# A nanobody against a SiaC family protein from Sulfurovum

An isoleucine ends the target's chain, and two framework side chains of the starting nanobody meet it there. The target is a SiaC family regulatory phosphoprotein domain-containing protein from an unclassified Sulfurovum. All structures and binding changes here are computational predictions, not observations.

Target sequence: MTKLHIKATKSSPEILLDPTTHQHTLKGESYPENSLEFYREFFDWIDAYIDTLEDTQEVIFNIELIYFNSSSSKVLMDLFDIFDDACEEGKSIAVNWIYNEDNDAILEYGEEFAEDYENLKFNFVVI

Starting nanobody, numbered sequentially: DVQLQASGGGSVQAGGSLRLSCVASQNISSFIGMGWYRQVPGSQRERVALILSGSTWYAGSVEGRFTISRDNAKNSIYLQMNNLKPEDSAVYYCRASDETGYWGQGTQVTVSS

Predicted complex (target, then binder):
Amino acid sequence: MTKLHIKATKSSPEILLDPTTHQHTLKGESYPENSLEFYREFFDWIDAYIDTLEDTQEVIFNIELIYFNSSSSKVLMDLFDIFDDACEEGKSIAVNWIYNEDNDAILEYGEEFAEDYENLKFNFVVI
Amino acid sequence: DVQLQASGGGSVQAGGSLRLSCVASQNISSFIGMGWYRQVPGSQRERVALILSGSTWYAGSVEGRFTISRDNAKNSIYLQMNNLKPEDSAVYYCRASDETGYWGQGTQVTVSS
Repeated sequence: MTKLHIKATKSSPEILLDPTTHQHTLKGESYPENSLEFYREFFDWIDAYIDTLEDTQEVIFNIELIYFNSSSSKVLMDLFDIFDDACEEGKSIAVNWIYNEDNDAILEYGEEFAEDYENLKFNFVVI
Repeated sequence: DVQLQASGGGSVQAGGSLRLSCVASQNISSFIGMGWYRQVPGSQRERVALILSGSTWYAGSVEGRFTISRDNAKNSIYLQMNNLKPEDSAVYYCRASDETGYWGQGTQVTVSS
């Protein structure tokens, strides 16, 4: 597999997926006009990546979003469902939910996500 | 609990270099975020450099001139500051982050023209 790097725009985040370091990033703002279209390549990559992933390989997914709309919230739920299912099957995936100290709303969203998933570990990181 | 001791500040002429160090009282490998911030009197503290899990971030004003690094064996993080400008004069603070953000004591950097 090769890296996937999608550059940020005003309405869509930077996506950096690195299959050699196993450290991945979503960073910026997410309110794309068509979230399904924007995230299609991302999910295709994620599905292929999970299929090849060794159980002992530690994976870190860094989420540093300063804003996201309801359709992007659905994207995150779909992503975390995939990760939680993989963790239930023995994969070692953790999410770092990164938030600015001044952004209580982002922290609260992360806490709400974390309550929904038994197997996926969330780490909250204040910056 | 967690104590961070920053050092390496001082006075230097423009174009010079300084290296800041920050030593933690406990194992820094447990922190997900490590960073350097700076503050000029009367202004808010600004983020200068951040290291998160395998990524680094730099403020636009220092990119290409400053490099953040960490050494888990020495419980330390560093900020290498090259090509210093008078605008870089500030008190520099290190920070270690997980759900709690811990601050170090400041170290003064003064760059004269």

That isoleucine, Ile127, closes the target's last strand. The binder's CDR3 runs alongside the strand, while CDR1 and CDR2 lie across the neighbouring sheet. Every substitution is in the binder, and each mutant is built on and compared with the incumbent, the best design so far.

## Gly54→Leu

Gly54→Leu is probably a large impairment to binding. This CDR2 glycine only grazes target Gln23, and the mutant has no reliable pose. A bulky hydrophobic side chain may fit poorly in the turn, next to a polar amide.

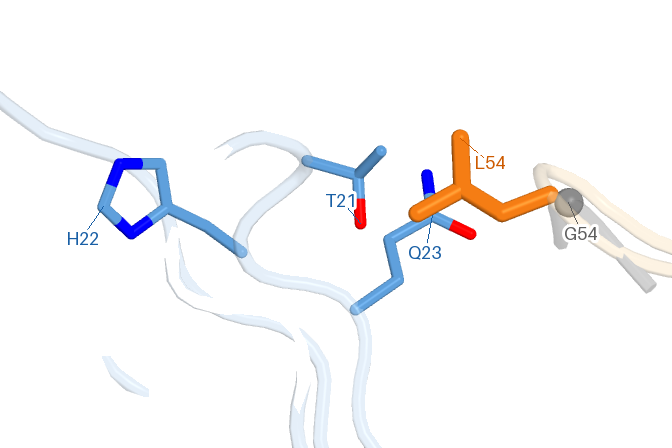
Gly54→Leu overlaid on the earlier pose near target Thr21, His22 and Gln23, with the old side chain gray, the new orange and the target blue. Each close-up shows one of several predicted models, with close polar atoms joined by dashes; the text goes by what most predictions agree on, which may be fewer bonds.

## Ile32→Ala

After Ile32→Ala, the binder is predicted to hold the target more loosely than the incumbent does. In CDR1, the isoleucine rests against target Asn96, Asn123 and Val125. Alanine is probably too short to cover that patch, and the binder's placement becomes uncertain.

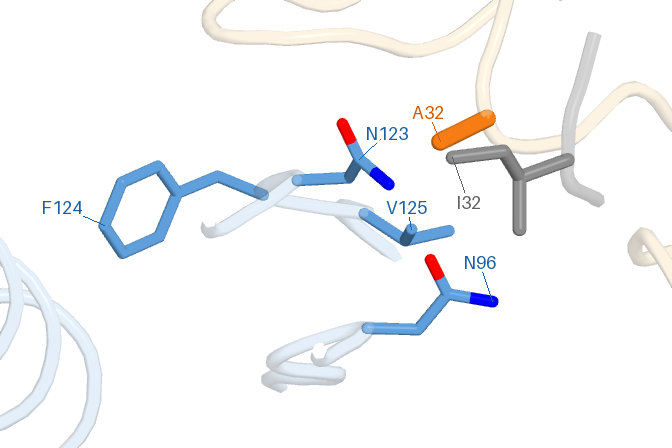
Ile32→Ala with target Asn96, Asn123 and Val125.

## Asp98→Asn

The thing to know about Asp98→Asn is that it strengthens the predicted interaction. Both versions of this CDR3 residue make a backbone-to-backbone hydrogen bond with target Val126, so the contacts do not explain the gain. Shedding a negative charge may help near an acidic target. Asn98 joins the incumbent.

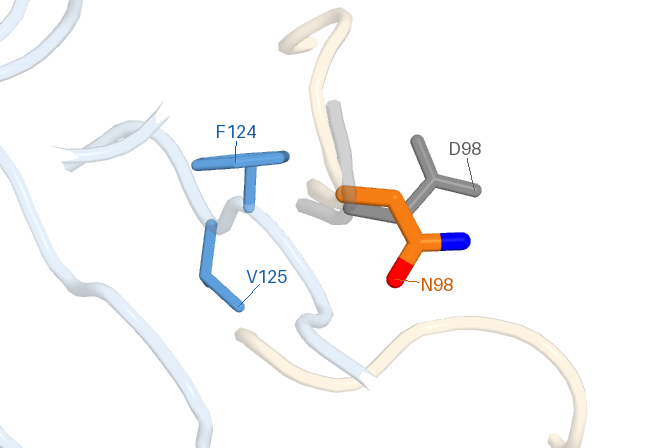
Asp98→Asn with target Phe124 and Val125.

## Arg95→Trp

Arg95→Trp seems to diminish predicted affinity sharply. The CDR3 arginine forms a salt bridge with target Glu101 and a hydrogen bond to the backbone of target Ile127. Tryptophan has neither the charge nor the flexibility, which may be why no dependable pose emerges.

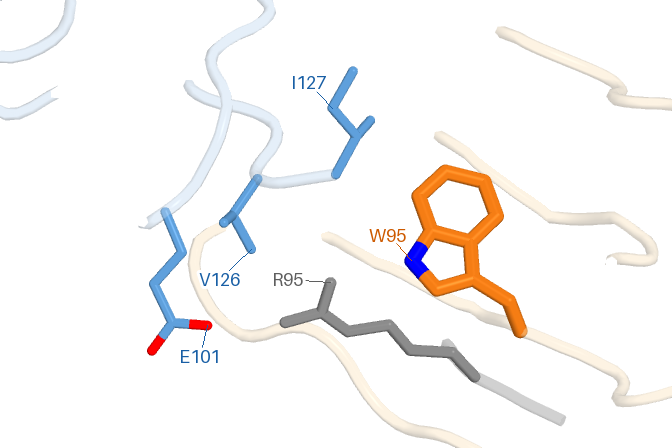
Arg95→Trp with target Glu101, Val126 and Ile127.

## Leu50→Gly, Asn98→Asp and Gly101→Leu

Together, Leu50→Gly, Asn98→Asp and Gly101→Leu greatly decrease the binder's predicted affinity, leaving its position unresolved. The first removes a CDR2 side chain that sits against target Ile127, the second restores the less favored aspartate, and the third adds bulk where CDR3 brushes target Val126. The blame cannot be divided from this mutant.

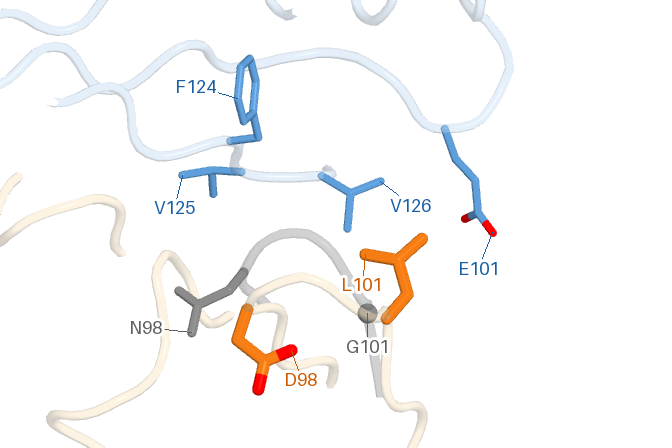
Asn98→Asp and Gly101→Leu overlaid on the earlier pose near target Glu101, Val125 and Val126.

## Gly101→Met

The binding outlook for Gly101→Met is likely very negative. The glycine makes only glancing contact with target Val126, yet the mutant cannot be placed reliably. CDR3 may need glycine's small size or backbone freedom here, which would also fit the preceding leucine mutant.

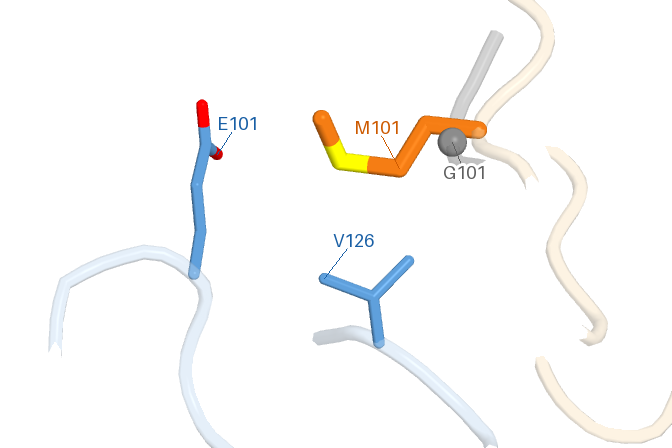
Gly101→Met with target Glu101 and Val126.

## Ser97→Asp

Ser97→Asp probably deals binding a heavy blow. The CDR3 serine lies against target Val126 and hydrogen bonds to its backbone. The mutant has no trustworthy pose, plausibly because a carboxylate is costly to bury beside a hydrophobic strand.

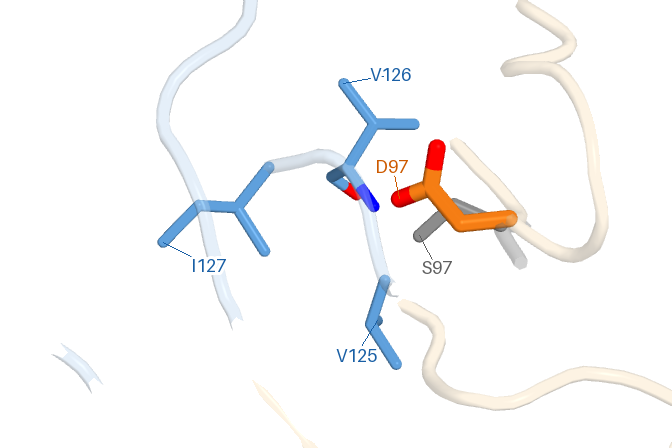
Ser97→Asp overlaid on the earlier pose near target Val125, Val126 and Ile127.

## Ile32→Tyr

With Ile32→Tyr, the modelled hold on the target is far looser than the incumbent's. Isoleucine's contacts with target Asn96, Asn123 and Val125 give way to an uncertain pose. The ring is probably too large, and alongside the alanine result this suggests a preference for intermediate size.

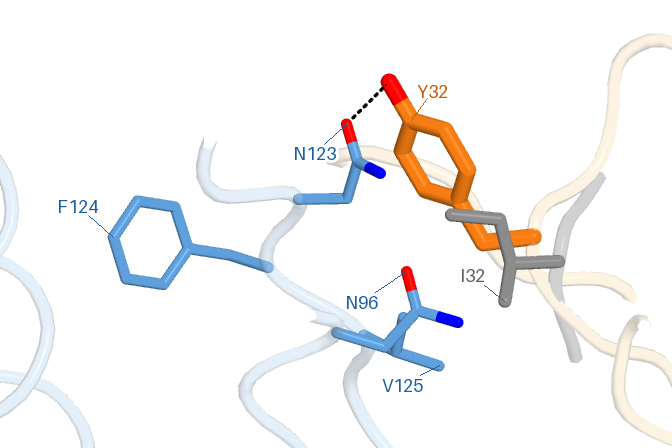
Ile32→Tyr with target Asn96, Asn123 and Val125.

## Ile32→Tyr, Leu52→Trp and Ser53→Val

Combining Ile32→Tyr, Leu52→Trp and Ser53→Val greatly weakens the predicted interaction, and no clear pose remains. In the incumbent's CDR2, Leu52 meets target Ile98, while Ser53 skims target Gln23, Ile60, Asn62 and Asn96. The tyrosine alone already causes a large loss, so we learn little about its companions.

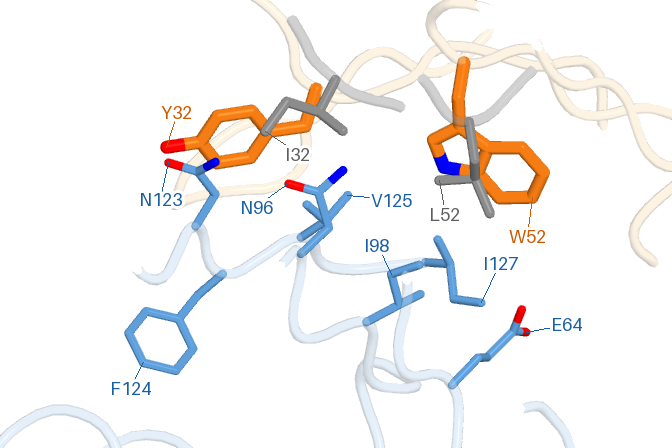
Ile32→Tyr and Leu52→Trp overlaid on the earlier pose near target Asn96, Ile98, Asn123 and Val125.

## Leu52→Asn

Leu52→Asn appears to cut predicted affinity steeply. Leucine makes a hydrophobic contact with target Ile98, whereas the mutant lacks a credible pose. Asparagine is similar in shape but polar, so the likely cost is an amide facing a surface that cannot hydrogen bond to it.

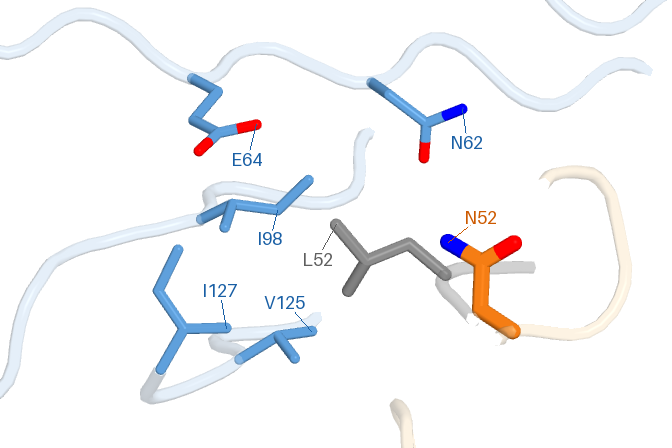
Leu52→Asn overlaid on the earlier pose near target Ile98, Val125 and Ile127.

## Glu99→Ile

Within the binder, Glu99→Ile decreases predicted affinity. Isoleucine preserves this CDR3 position's side-chain contact and backbone pairing with target Phe124, and its backbone adds a hydrogen bond to target Tyr99. The contacts do not account for the loss, though a long side chain with a polar tip may suit this spot better.

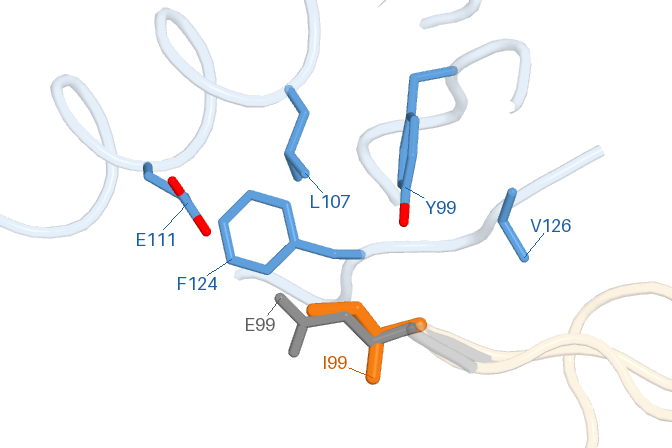
Glu99→Ile with target Tyr99, Glu111 and Phe124.

## Leu52→Phe

For Leu52→Phe, the outlook for binding is likely very poor. Leucine's contact with target Ile98 is replaced by an unresolved pose. Phenylalanine is hydrophobic too, so its broad, rigid ring is the probable difficulty.

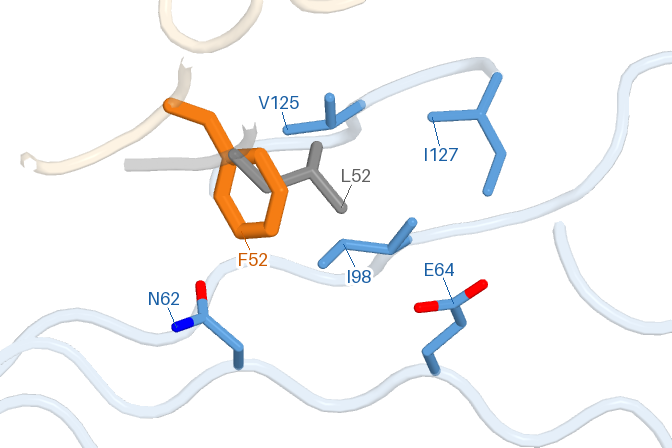
Leu52→Phe with target Ile98, Val125 and Ile127.

## Glu99→Arg

Glu99→Arg is a probable improvement in binding. Arginine keeps both contacts with target Phe124, gains the backbone hydrogen bond to target Tyr99, and forms a salt bridge with target Glu111, a like charge to the old glutamate. Since isoleucine also makes the Tyr99 bond, the salt bridge is the likelier source of the gain. Arg99 is carried forward.

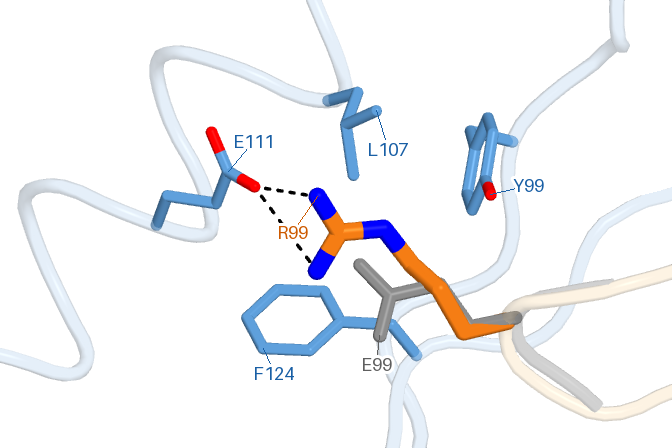
Glu99→Arg with target Tyr99, Glu111 and Phe124.

## Ser53→His

After Ser53→His, the binder is expected to grip less tightly than the incumbent. Serine hydrogen bonds to target Asn96, while histidine gives that up and leans on target Gln23 and Ile60. The new packing apparently does not repay the lost bond.

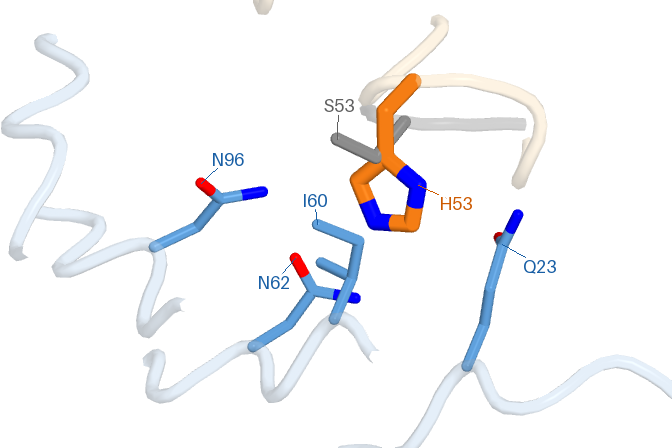
Ser53→His with target Gln23, Ile60 and Asn96.

## Leu52→Ile

What matters about Leu52→Ile is that it strengthens the modelled interaction. The contact with target Ile98 persists. Elsewhere, binder Ser55 gains backbone and side-chain hydrogen bonds to target Gln23, and binder Ile32 loses touch with target Asn96. Moving the branch nearer the backbone may reseat CDR2 while keeping the position aliphatic. Ile52 enters the incumbent.

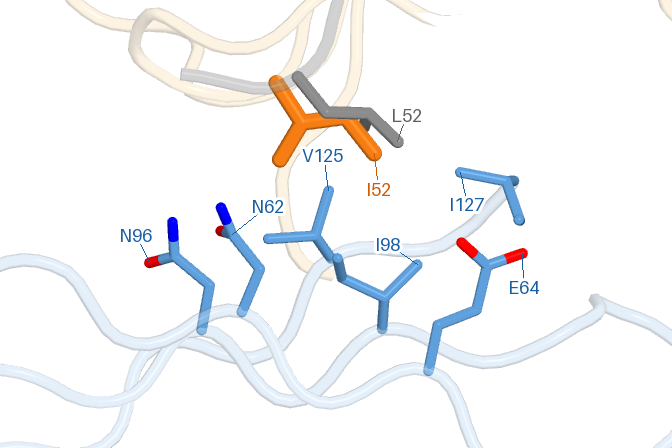
Leu52→Ile with target Asn96, Ile98 and Val125.

## Ile32→Val, Arg95→Gln and Asn98→Asp

As a set, Ile32→Val, Arg95→Gln and Asn98→Asp seem to lower predicted affinity. Valine still meets target Asn123 and Val125, and aspartate still pairs with the target Val126 backbone. Glutamine loses the salt bridge to target Glu101 and the bond to target Ile127, only brushing the strand's end. Binder Ser55 also loses its backbone bond to target Gln23. The missing salt bridge and restored negative charge are both suspects, but neither is isolated here.

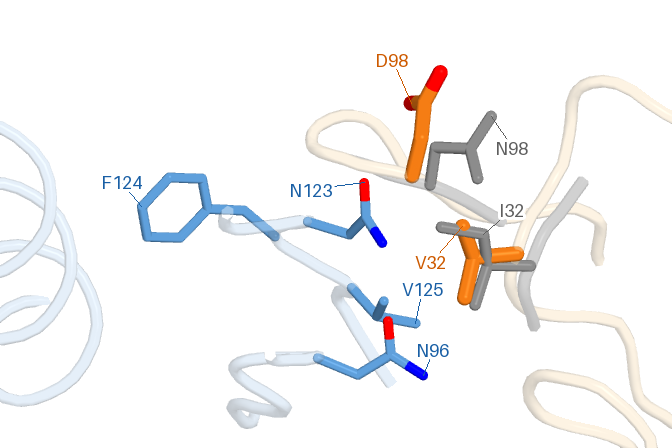
Ile32→Val and Asn98→Asp with target Asn123, Phe124 and Val125.

## Ile32→Thr, Gly54→Ser and Ser97→Met

Jointly, Ile32→Thr, Gly54→Ser and Ser97→Met increase the binder's predicted affinity. Threonine, branched like isoleucine, keeps the contacts with target Asn123 and Val125. Ser54 bonds to target Gln23 through its side chain, where glycine uses its backbone. Methionine gives up serine's hydrogen bond but lies along both target Val126 and Ile127. Binder Ile52 now also reaches target Val125, while binder Ser55 loses its backbone bond to Gln23. All three substitutions are kept, though none can be credited individually.

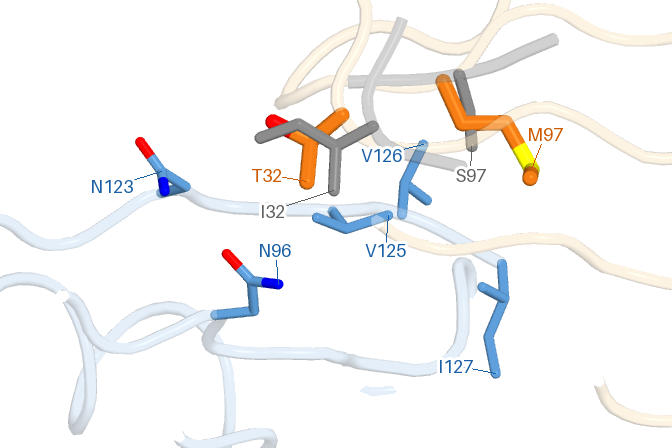
Ile32→Thr and Ser97→Met with target Asn123, Val125, Val126 and Ile127.

## What the target wants from a binder

That last mutant is the best design overall, with a confidently modelled interface and far better predicted binding than the start. It carries Ile32→Thr, Leu52→Ile, Gly54→Ser, Ser97→Met, Asp98→Asn and Glu99→Arg.

Final sequence: DVQLQASGGGSVQAGGSLRLSCVASQNISSFTGMGWYRQVPGSQRERVALIISSSTWYAGSVEGRFTISRDNAKNSIYLQMNNLKPEDSAVYYCRAMNRTGYWGQGTQVTVSS

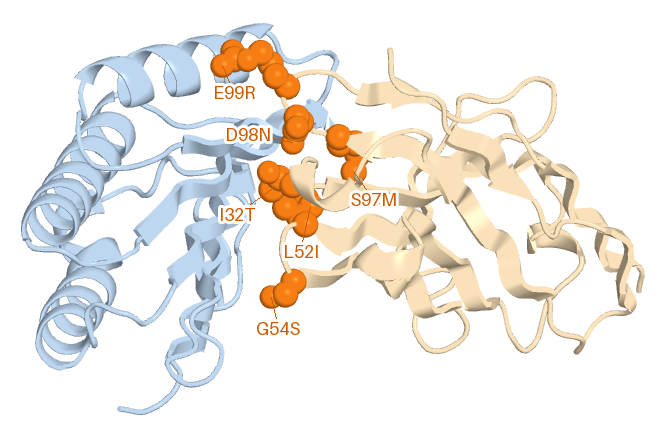
The final complex, with the target pale blue, the binder pale orange and side chains that differ from the start as orange spheres.

The predictions favor a CDR3 that pairs with the target's last strand, joining the backbones of binder residues 98 and 99 to target Val126 and Phe124. They favor neutral asparagine at 98, flanked by binder Arg95 and Arg99 to meet target Glu101 and Glu111.

On the hydrophobic surface, they favor aliphatic Ile52 against target Ile98 and Val125, with a medium-sized branched residue at binder position 32. In the best design, binder Leu50 and Met97 cover target Ile127, as does framework Arg47, which also bonds to target Asn100; Arg47 is never varied. Small hydroxyl side chains at binder positions 53 to 55 suit the amides of target Asn96, Gln23 and Asn62.

In the binder, the predictions argue against aromatic rings at 32, 52, 53 and 95, large side chains at 54 and 101, alanine at 32, asparagine at 52, isoleucine at 99, and negative charge from 97 to 99.